The starting design was a 120-residue nanobody that lay across a helical face of a prophage protein from Pectobacterium, with all three CDRs on the helices and its framework reaching an adjoining loop.

Target sequence: MSRQVYEIQCKVEEALHHVKKSKEILDMWLNLIPNDEAREGESIRVAIVMDQVIEAISCLKKAEDMGASKTGGTK

Starting nanobody: QVQLQESGGGLVQPGGSLRLSCAASGSDFSRLILGWYRQAPGKQREQVATIFRLGETNYADSVKGRFTISRDNAKNTVYLQMNSLKPEDTAVYYCNAISYSPDSPPELSWGQGTQVTVSS

Residues are numbered sequentially along each chain, not by an antibody scheme. The binder's Ile33 in CDR1 and Ile98, Tyr100 and Pro106 in CDR3 surrounded the target's Ile48. CDR2 covered the neighbouring surface, from the target's Ala47 to Glu55, while the framework's Arg45 and Trp110 met the target's Glu40.

All structures and effects described here were computed, and none was confirmed by experiment. Each candidate was made from, and compared with, the best design up to that point, called the parent sequence.

## Candidate 1: L54S and E56T

In CDR2, Leu54 rested against the target's Ile54 and Glu55, while Glu56 touched the same isoleucine and formed a salt bridge with the target's Lys23. With L54S and E56T, predicted affinity fell. Ser54 only grazed the surface, the Lys23 bridge disappeared, and the binder's Arg53 lost its bridge to Glu55. The shorter side chains probably left this edge poorly covered.

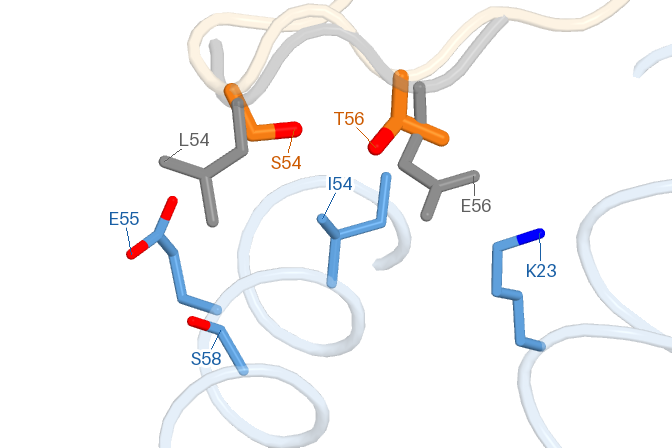
L54S and E56T beside the target's Lys23, Ile54 and Glu55, with old side chains in gray, new ones in orange and target residues in blue. In every panel, a dashed line is a polar contact in that particular model; some don't hold up in repeat predictions, and the text doesn't count them.

## Candidate 2: I33E and T50S

I33E replaced a side chain lying on the target's Ile48 and Asp51, and T50S trimmed a CDR2 residue that hardly reached the target's Leu30. Predicted affinity was far lower, and no reliable binding arrangement emerged. A plausible cause is the negative charge placed beside an aspartate and a hydrophobic patch.

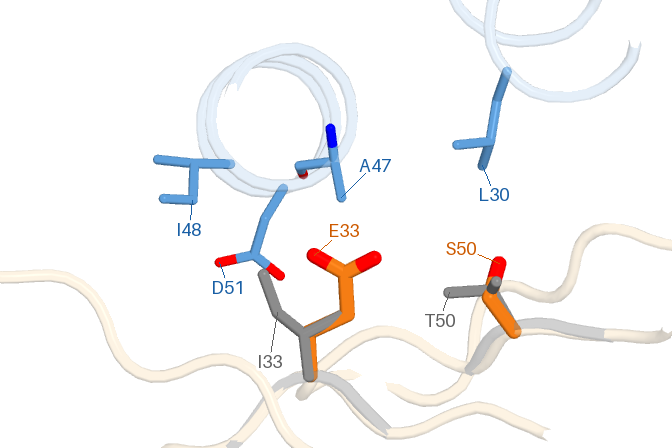
I33E and T50S laid onto the parent's pose, near the target's Leu30, Ile48 and Asp51.

## Candidate 3: N58T and Y100R

Asn58 in CDR2 hydrogen-bonded to the target's Asp27 and touched its Leu30, while the binder's Tyr100 leaned on Ile48. Together, N58T and Y100R left predicted affinity essentially unchanged, and the parent sequence stayed. Thr58 kept the hydrogen bond and Arg100 still reached Ile48, which may explain the tolerance.

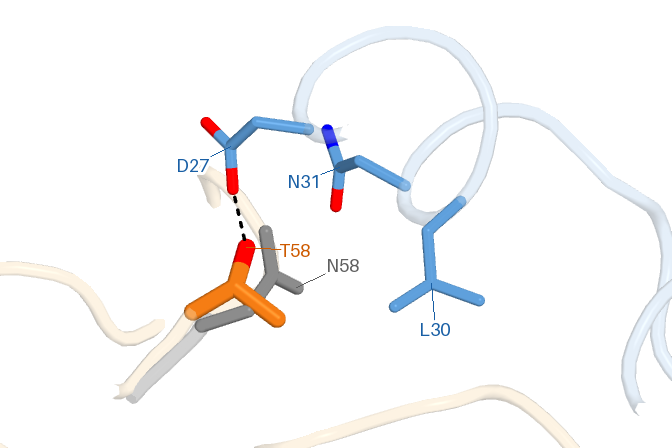
N58T with the target's Asp27, Leu30 and Asn31.

## Candidate 4: I98R and P106I

I98R and P106I altered CDR3, where Ile98 contacted the target's Ile44 and Ile48, and Pro106 touched Ile48. The predicted effect was negative. Arg98 lay against the target's Ile44 and Ala47, and Ile106 spanned both isoleucines. Since contact persisted, the cost may have come from holding a charge against a nonpolar surface.

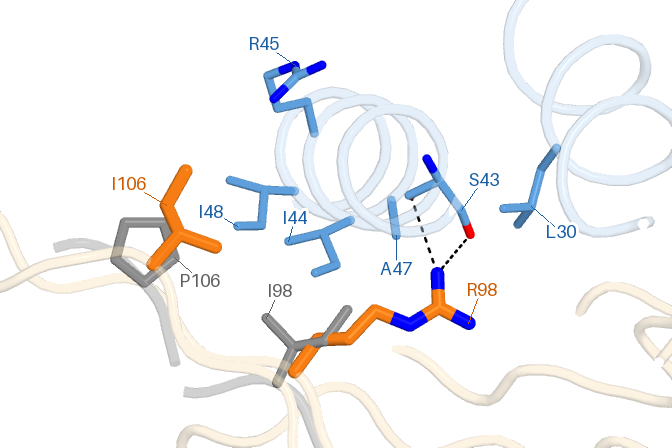
I98R and P106I around the target's Ile44, Ala47 and Ile48.

## Candidate 5: F52H and P106V

Phe52 in CDR2 sat among the target's Ala47, Met50, Asp51 and Ile54. F52H changed that ring, and P106V replaced the proline on the target's Ile48. Predicted affinity fell sharply, and the binder could not be placed with confidence. Histidine may be too small and polar for this largely hydrophobic site, though the valine could have contributed.

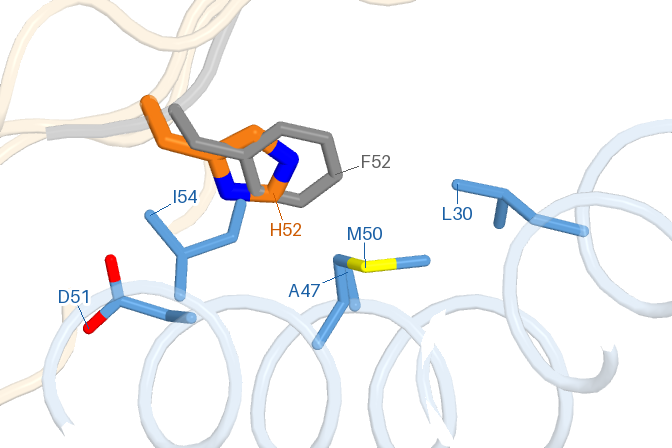
F52H among the target's Ala47, Met50, Asp51 and Ile54.

## Candidate 6: F52Y and Y100L

F52Y added a hydroxyl to the ring beside the target's Met50 and Ile54, while Y100L removed a ring from the target's Ile48. Predicted affinity rose, and this became the parent sequence.

Tyr52 kept the phenylalanine's contacts, whereas Leu100 only brushed the target. The framework gained contacts with the target's Asn35, Glu37 and Glu40, although the binder's Asn58 let go of Asp27 and Leu30. The pair may have seated the framework more snugly against the target's loop.

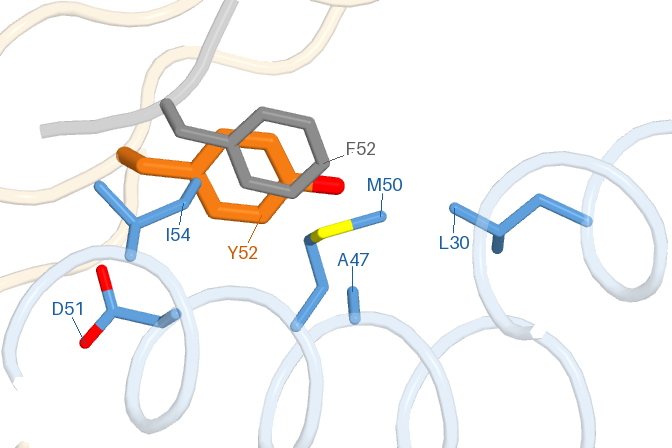
F52Y with the target's Ala47, Met50, Asp51 and Ile54.

## Candidate 7: R53P and L54T

Arg53 in CDR2 formed salt bridges with the target's Asp51 and Glu55, and its backbone hydrogen-bonded to Asp51. R53P replaced it, and L54T shortened the leucine on the target's Ile54 and Glu55. The predicted effect was strongly negative, with no dependable pose. Proline has neither a charge nor a backbone NH, so it likely removed both kinds of attachment.

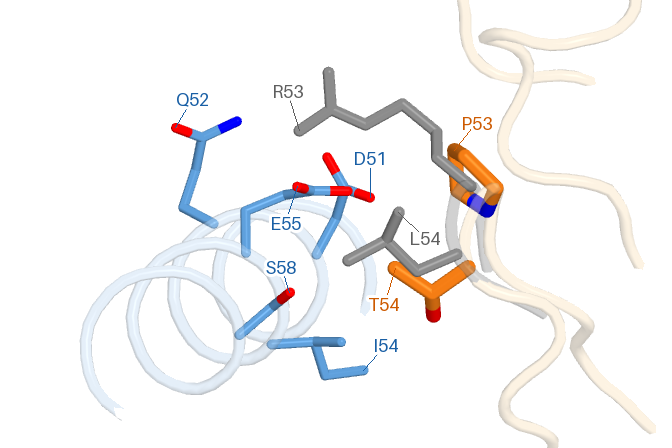
R53P and L54T near the target's Asp51, Ile54 and Glu55.

## Candidate 8: L54Y and P106I

L54Y enlarged the side chain facing the target's Ile54 and Glu55, and P106I again replaced the proline over its Ile48. This candidate had much lower predicted affinity. There was no trustworthy pose to explain why. Tyrosine may have been too bulky, but P106I had also appeared in an earlier losing pair.

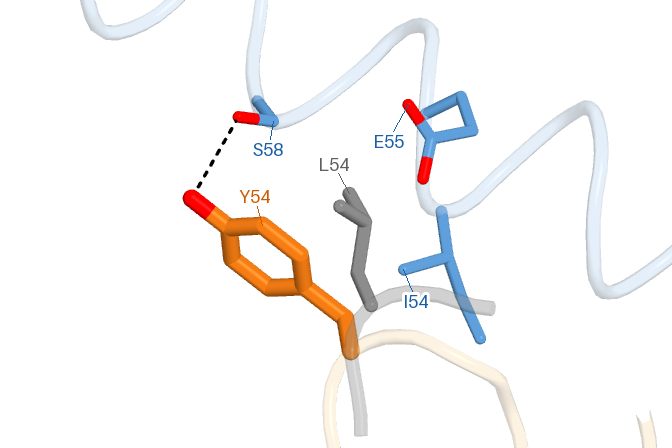
L54Y beside the target's Ile54, Glu55 and Ser58.

## Candidate 9: I33M and P106H

I33M and P106H changed binder residues that touched the target's Ile48, with Ile33 also meeting its Asp51. The predicted effect was positive, and both substitutions were carried forward.

Met33 kept the old contacts and extended to the target's Ala47, His106 stayed on Ile48, and the binder's Arg45 added a hydrogen bond to the target's Glu37. Methionine's longer, flexible chain may follow this surface better than branched isoleucine, although its contribution was not isolated.

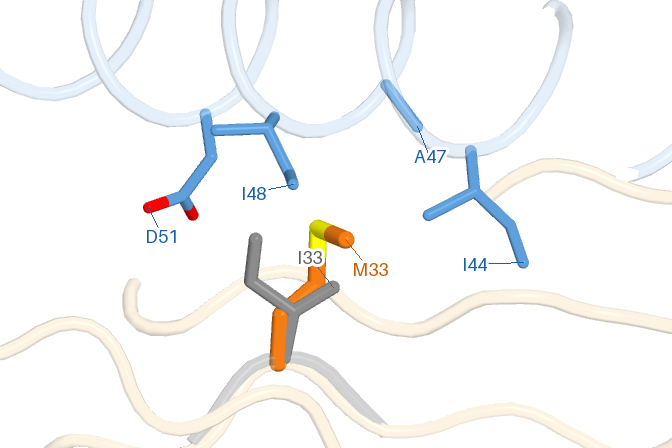
I33M with the target's Ile44, Ala47, Ile48 and Asp51.

## Candidate 10: Y52L and L54T

Y52L took the aromatic ring off the target's Ala47, Met50, Asp51 and Ile54, while L54T shrank the residue against its Ile54 and Glu55. Predicted affinity fell steeply, and no convincing complex formed. Reducing both side chains probably stripped too much hydrophobic surface from CDR2.

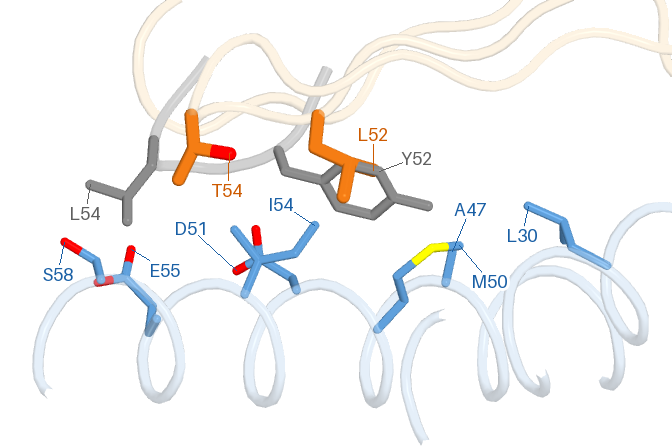
Y52L and L54T facing the target's Ala47, Met50, Asp51, Ile54 and Glu55.

## Candidate 11: E56D and L100Y

E56D shortened the acid paired with the target's Lys23. L100Y restored tyrosine where leucine had by now settled against the target's Ile48 and Asp51. Predicted affinity held about level, so neither was adopted. Asp56 lost the salt bridge, while Tyr100 touched Ile48 and hydrogen-bonded to Asp51. The changes may have cancelled, or each may have mattered little.

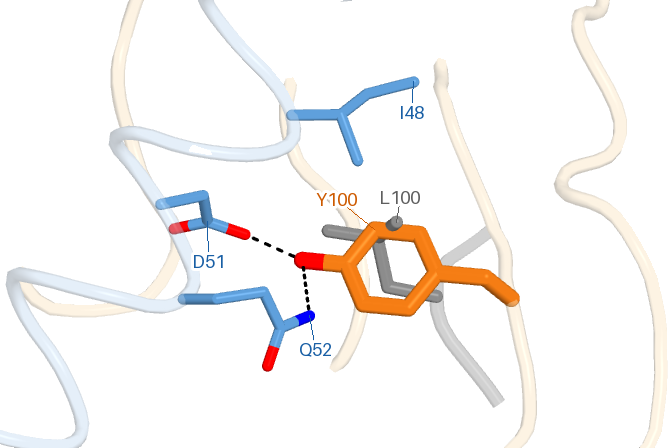
L100Y near the target's Ile48, Asp51 and Gln52.

## Candidate 12: Y52F and H106P

Y52F and H106P returned the ring beside the target's Met50 and the residue on its Ile48 to their starting identities. Predicted affinity was lower. Both positions kept their partners, but the framework's Gln44 and Arg45 lost hydrogen bonds to the target's Glu37. That suggests a subtle change in seating, which new contacts from the binder's Asn58 did not offset.

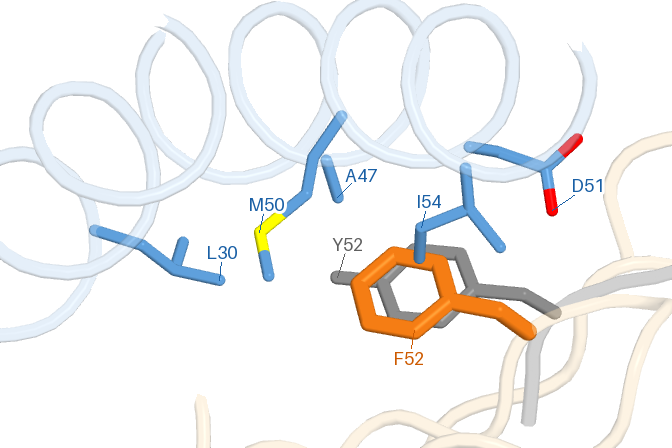
Y52F among the target's Ala47, Met50, Asp51 and Ile54.

## Candidate 13: M33I and Y52F

Here the same Y52F reversion came with M33I, replacing the methionine on the target's Ala47, Ile48 and Asp51. The predicted effect was large and negative. Ile33 no longer reached Ala47, and the framework lost contacts with the target's Glu37 and Glu40 while gaining others nearby. Comparison with candidate 12 suggests that Met33 mattered more than His106, at least alongside Phe52.

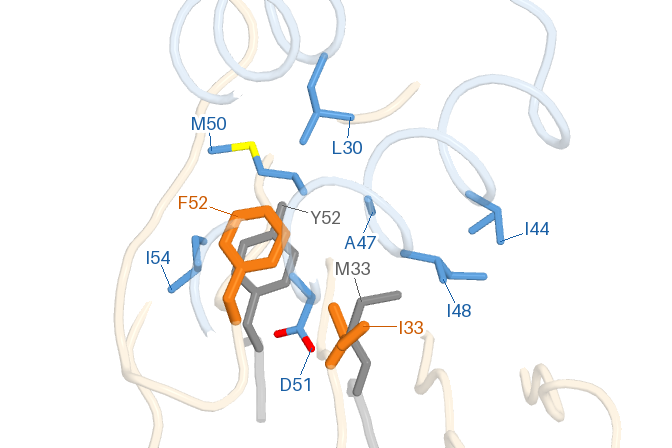
M33I and Y52F with the target's Ala47, Ile48, Met50, Asp51 and Ile54.

## Candidate 14: L54N and E56W

L54N put a polar residue in place of the leucine on the target's Ile54 and Glu55, and E56W put a large ring in place of the acid bridging to its Lys23. Predicted affinity fell a long way.

Trp56 lay against the target's Lys23, Ile54 and Ile57, and Asn54 retained only Ile54. The whole binder shifted, drawing Met33 away from the target's Ile48 and Asp51. New contacts at the edge seem to have come at the expense of the centre.

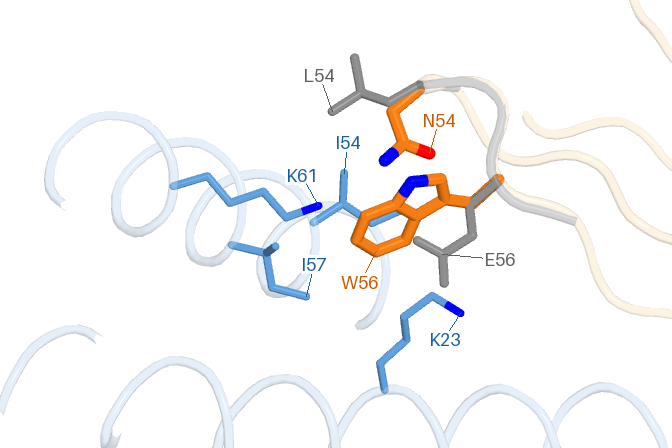
L54N and E56W near the target's Lys23, Ile54 and Ile57, with the old binder laid onto the new pose.

## Candidate 15: N58R and H106F

N58R lengthened a CDR2 residue that had no stable target contact in the parent sequence, and H106F made the ring on the target's Ile48 more hydrophobic. Predicted affinity was higher, making this the new parent sequence.

Arg58 formed a salt bridge with the target's Asp27, hydrogen-bonded to that residue's backbone and to Asn31, and rested on Leu30. Phe106 remained on Ile48. Arginine's reach and charge plausibly outweighed some lost framework bonds to the target's Glu37, though phenylalanine may also have helped.

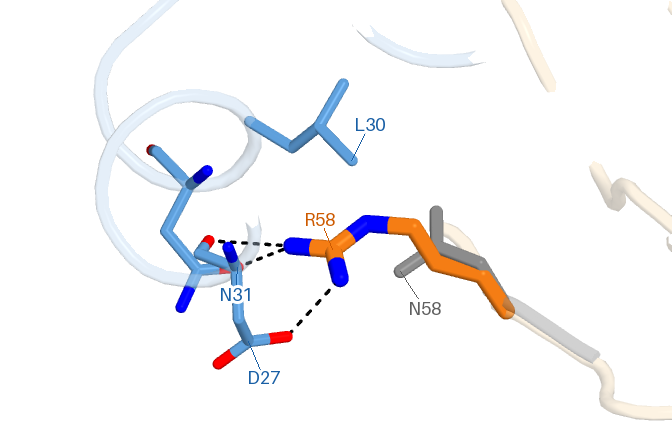
N58R beside the target's Asp27, Leu30 and Asn31.

## Candidate 16: Y52R and L100Y

Y52R replaced the ring on the target's Ala47, Met50, Asp51 and Ile54, and L100Y replaced the leucine on its Ile48 and Asp51. Predicted affinity was far lower.

Arg52 gained a salt bridge to Asp51 but left the target's Ile54, and the binder's Arg53 lost its backbone hydrogen bond to Asp51. Tyr100 touched only the target's Gln52. The new charge may have disturbed an existing anchor while giving up hydrophobic cover.

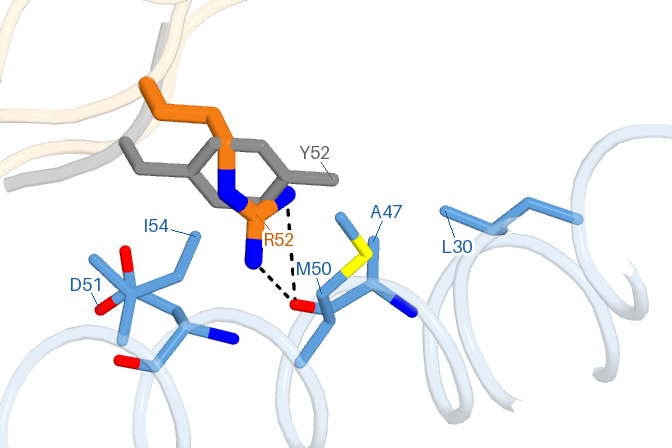
Y52R with the target's Ala47, Met50, Asp51 and Ile54.

## The resulting design

Candidate 15 was the best overall, carrying I33M, F52Y, N58R, Y100L and P106F relative to the start. Its predicted affinity was far higher than the starting design's, and its interface was modelled with confidence.

Final nanobody: QVQLQESGGGLVQPGGSLRLSCAASGSDFSRLMLGWYRQAPGKQREQVATIYRLGETRYADSVKGRFTISRDNAKNTVYLQMNSLKPEDTAVYYCNAISLSPDSPFELSWGQGTQVTVSS

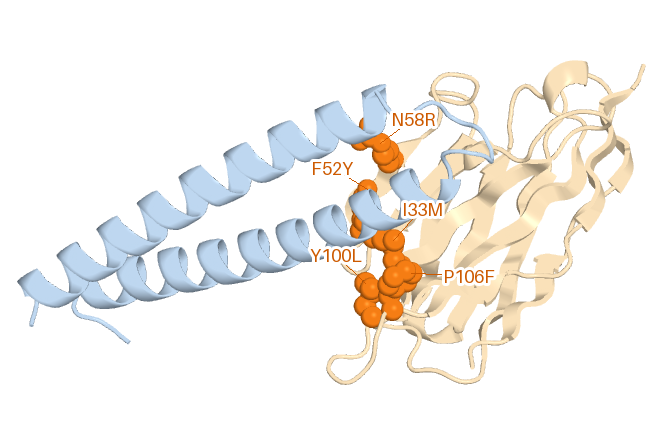
The final complex, with the target in pale blue, the binder in pale orange and side chains that differ from the start as orange spheres.

## What this target wants

Because substitutions came in pairs, preferences at single positions remain inferences. The predictions favored hydrophobic cover over the target's Ile44, Ala47, Ile48, Met50 and Ile54. On the binder, that meant methionine at 33, an aromatic ring at 52 (preferably tyrosine), leucine at 54 and isoleucine at 98. Phenylalanine suited 106, and position 100 appeared more tolerant.

Around that centre, they favored complementary charges: the binder's Arg53 against Asp51 and Glu55, its Arg58 against Asp27 and, less decisively, its Glu56 against Lys23. The best design also held its framework against the target's Asn35, Glu37 and Glu40.

They disfavored candidates with a charge at binder position 33, 52 or 98, histidine or leucine at 52, proline at 53, or a small polar residue or tyrosine at 54, as well as bulk at the edge that came with a shift away from the hydrophobic centre.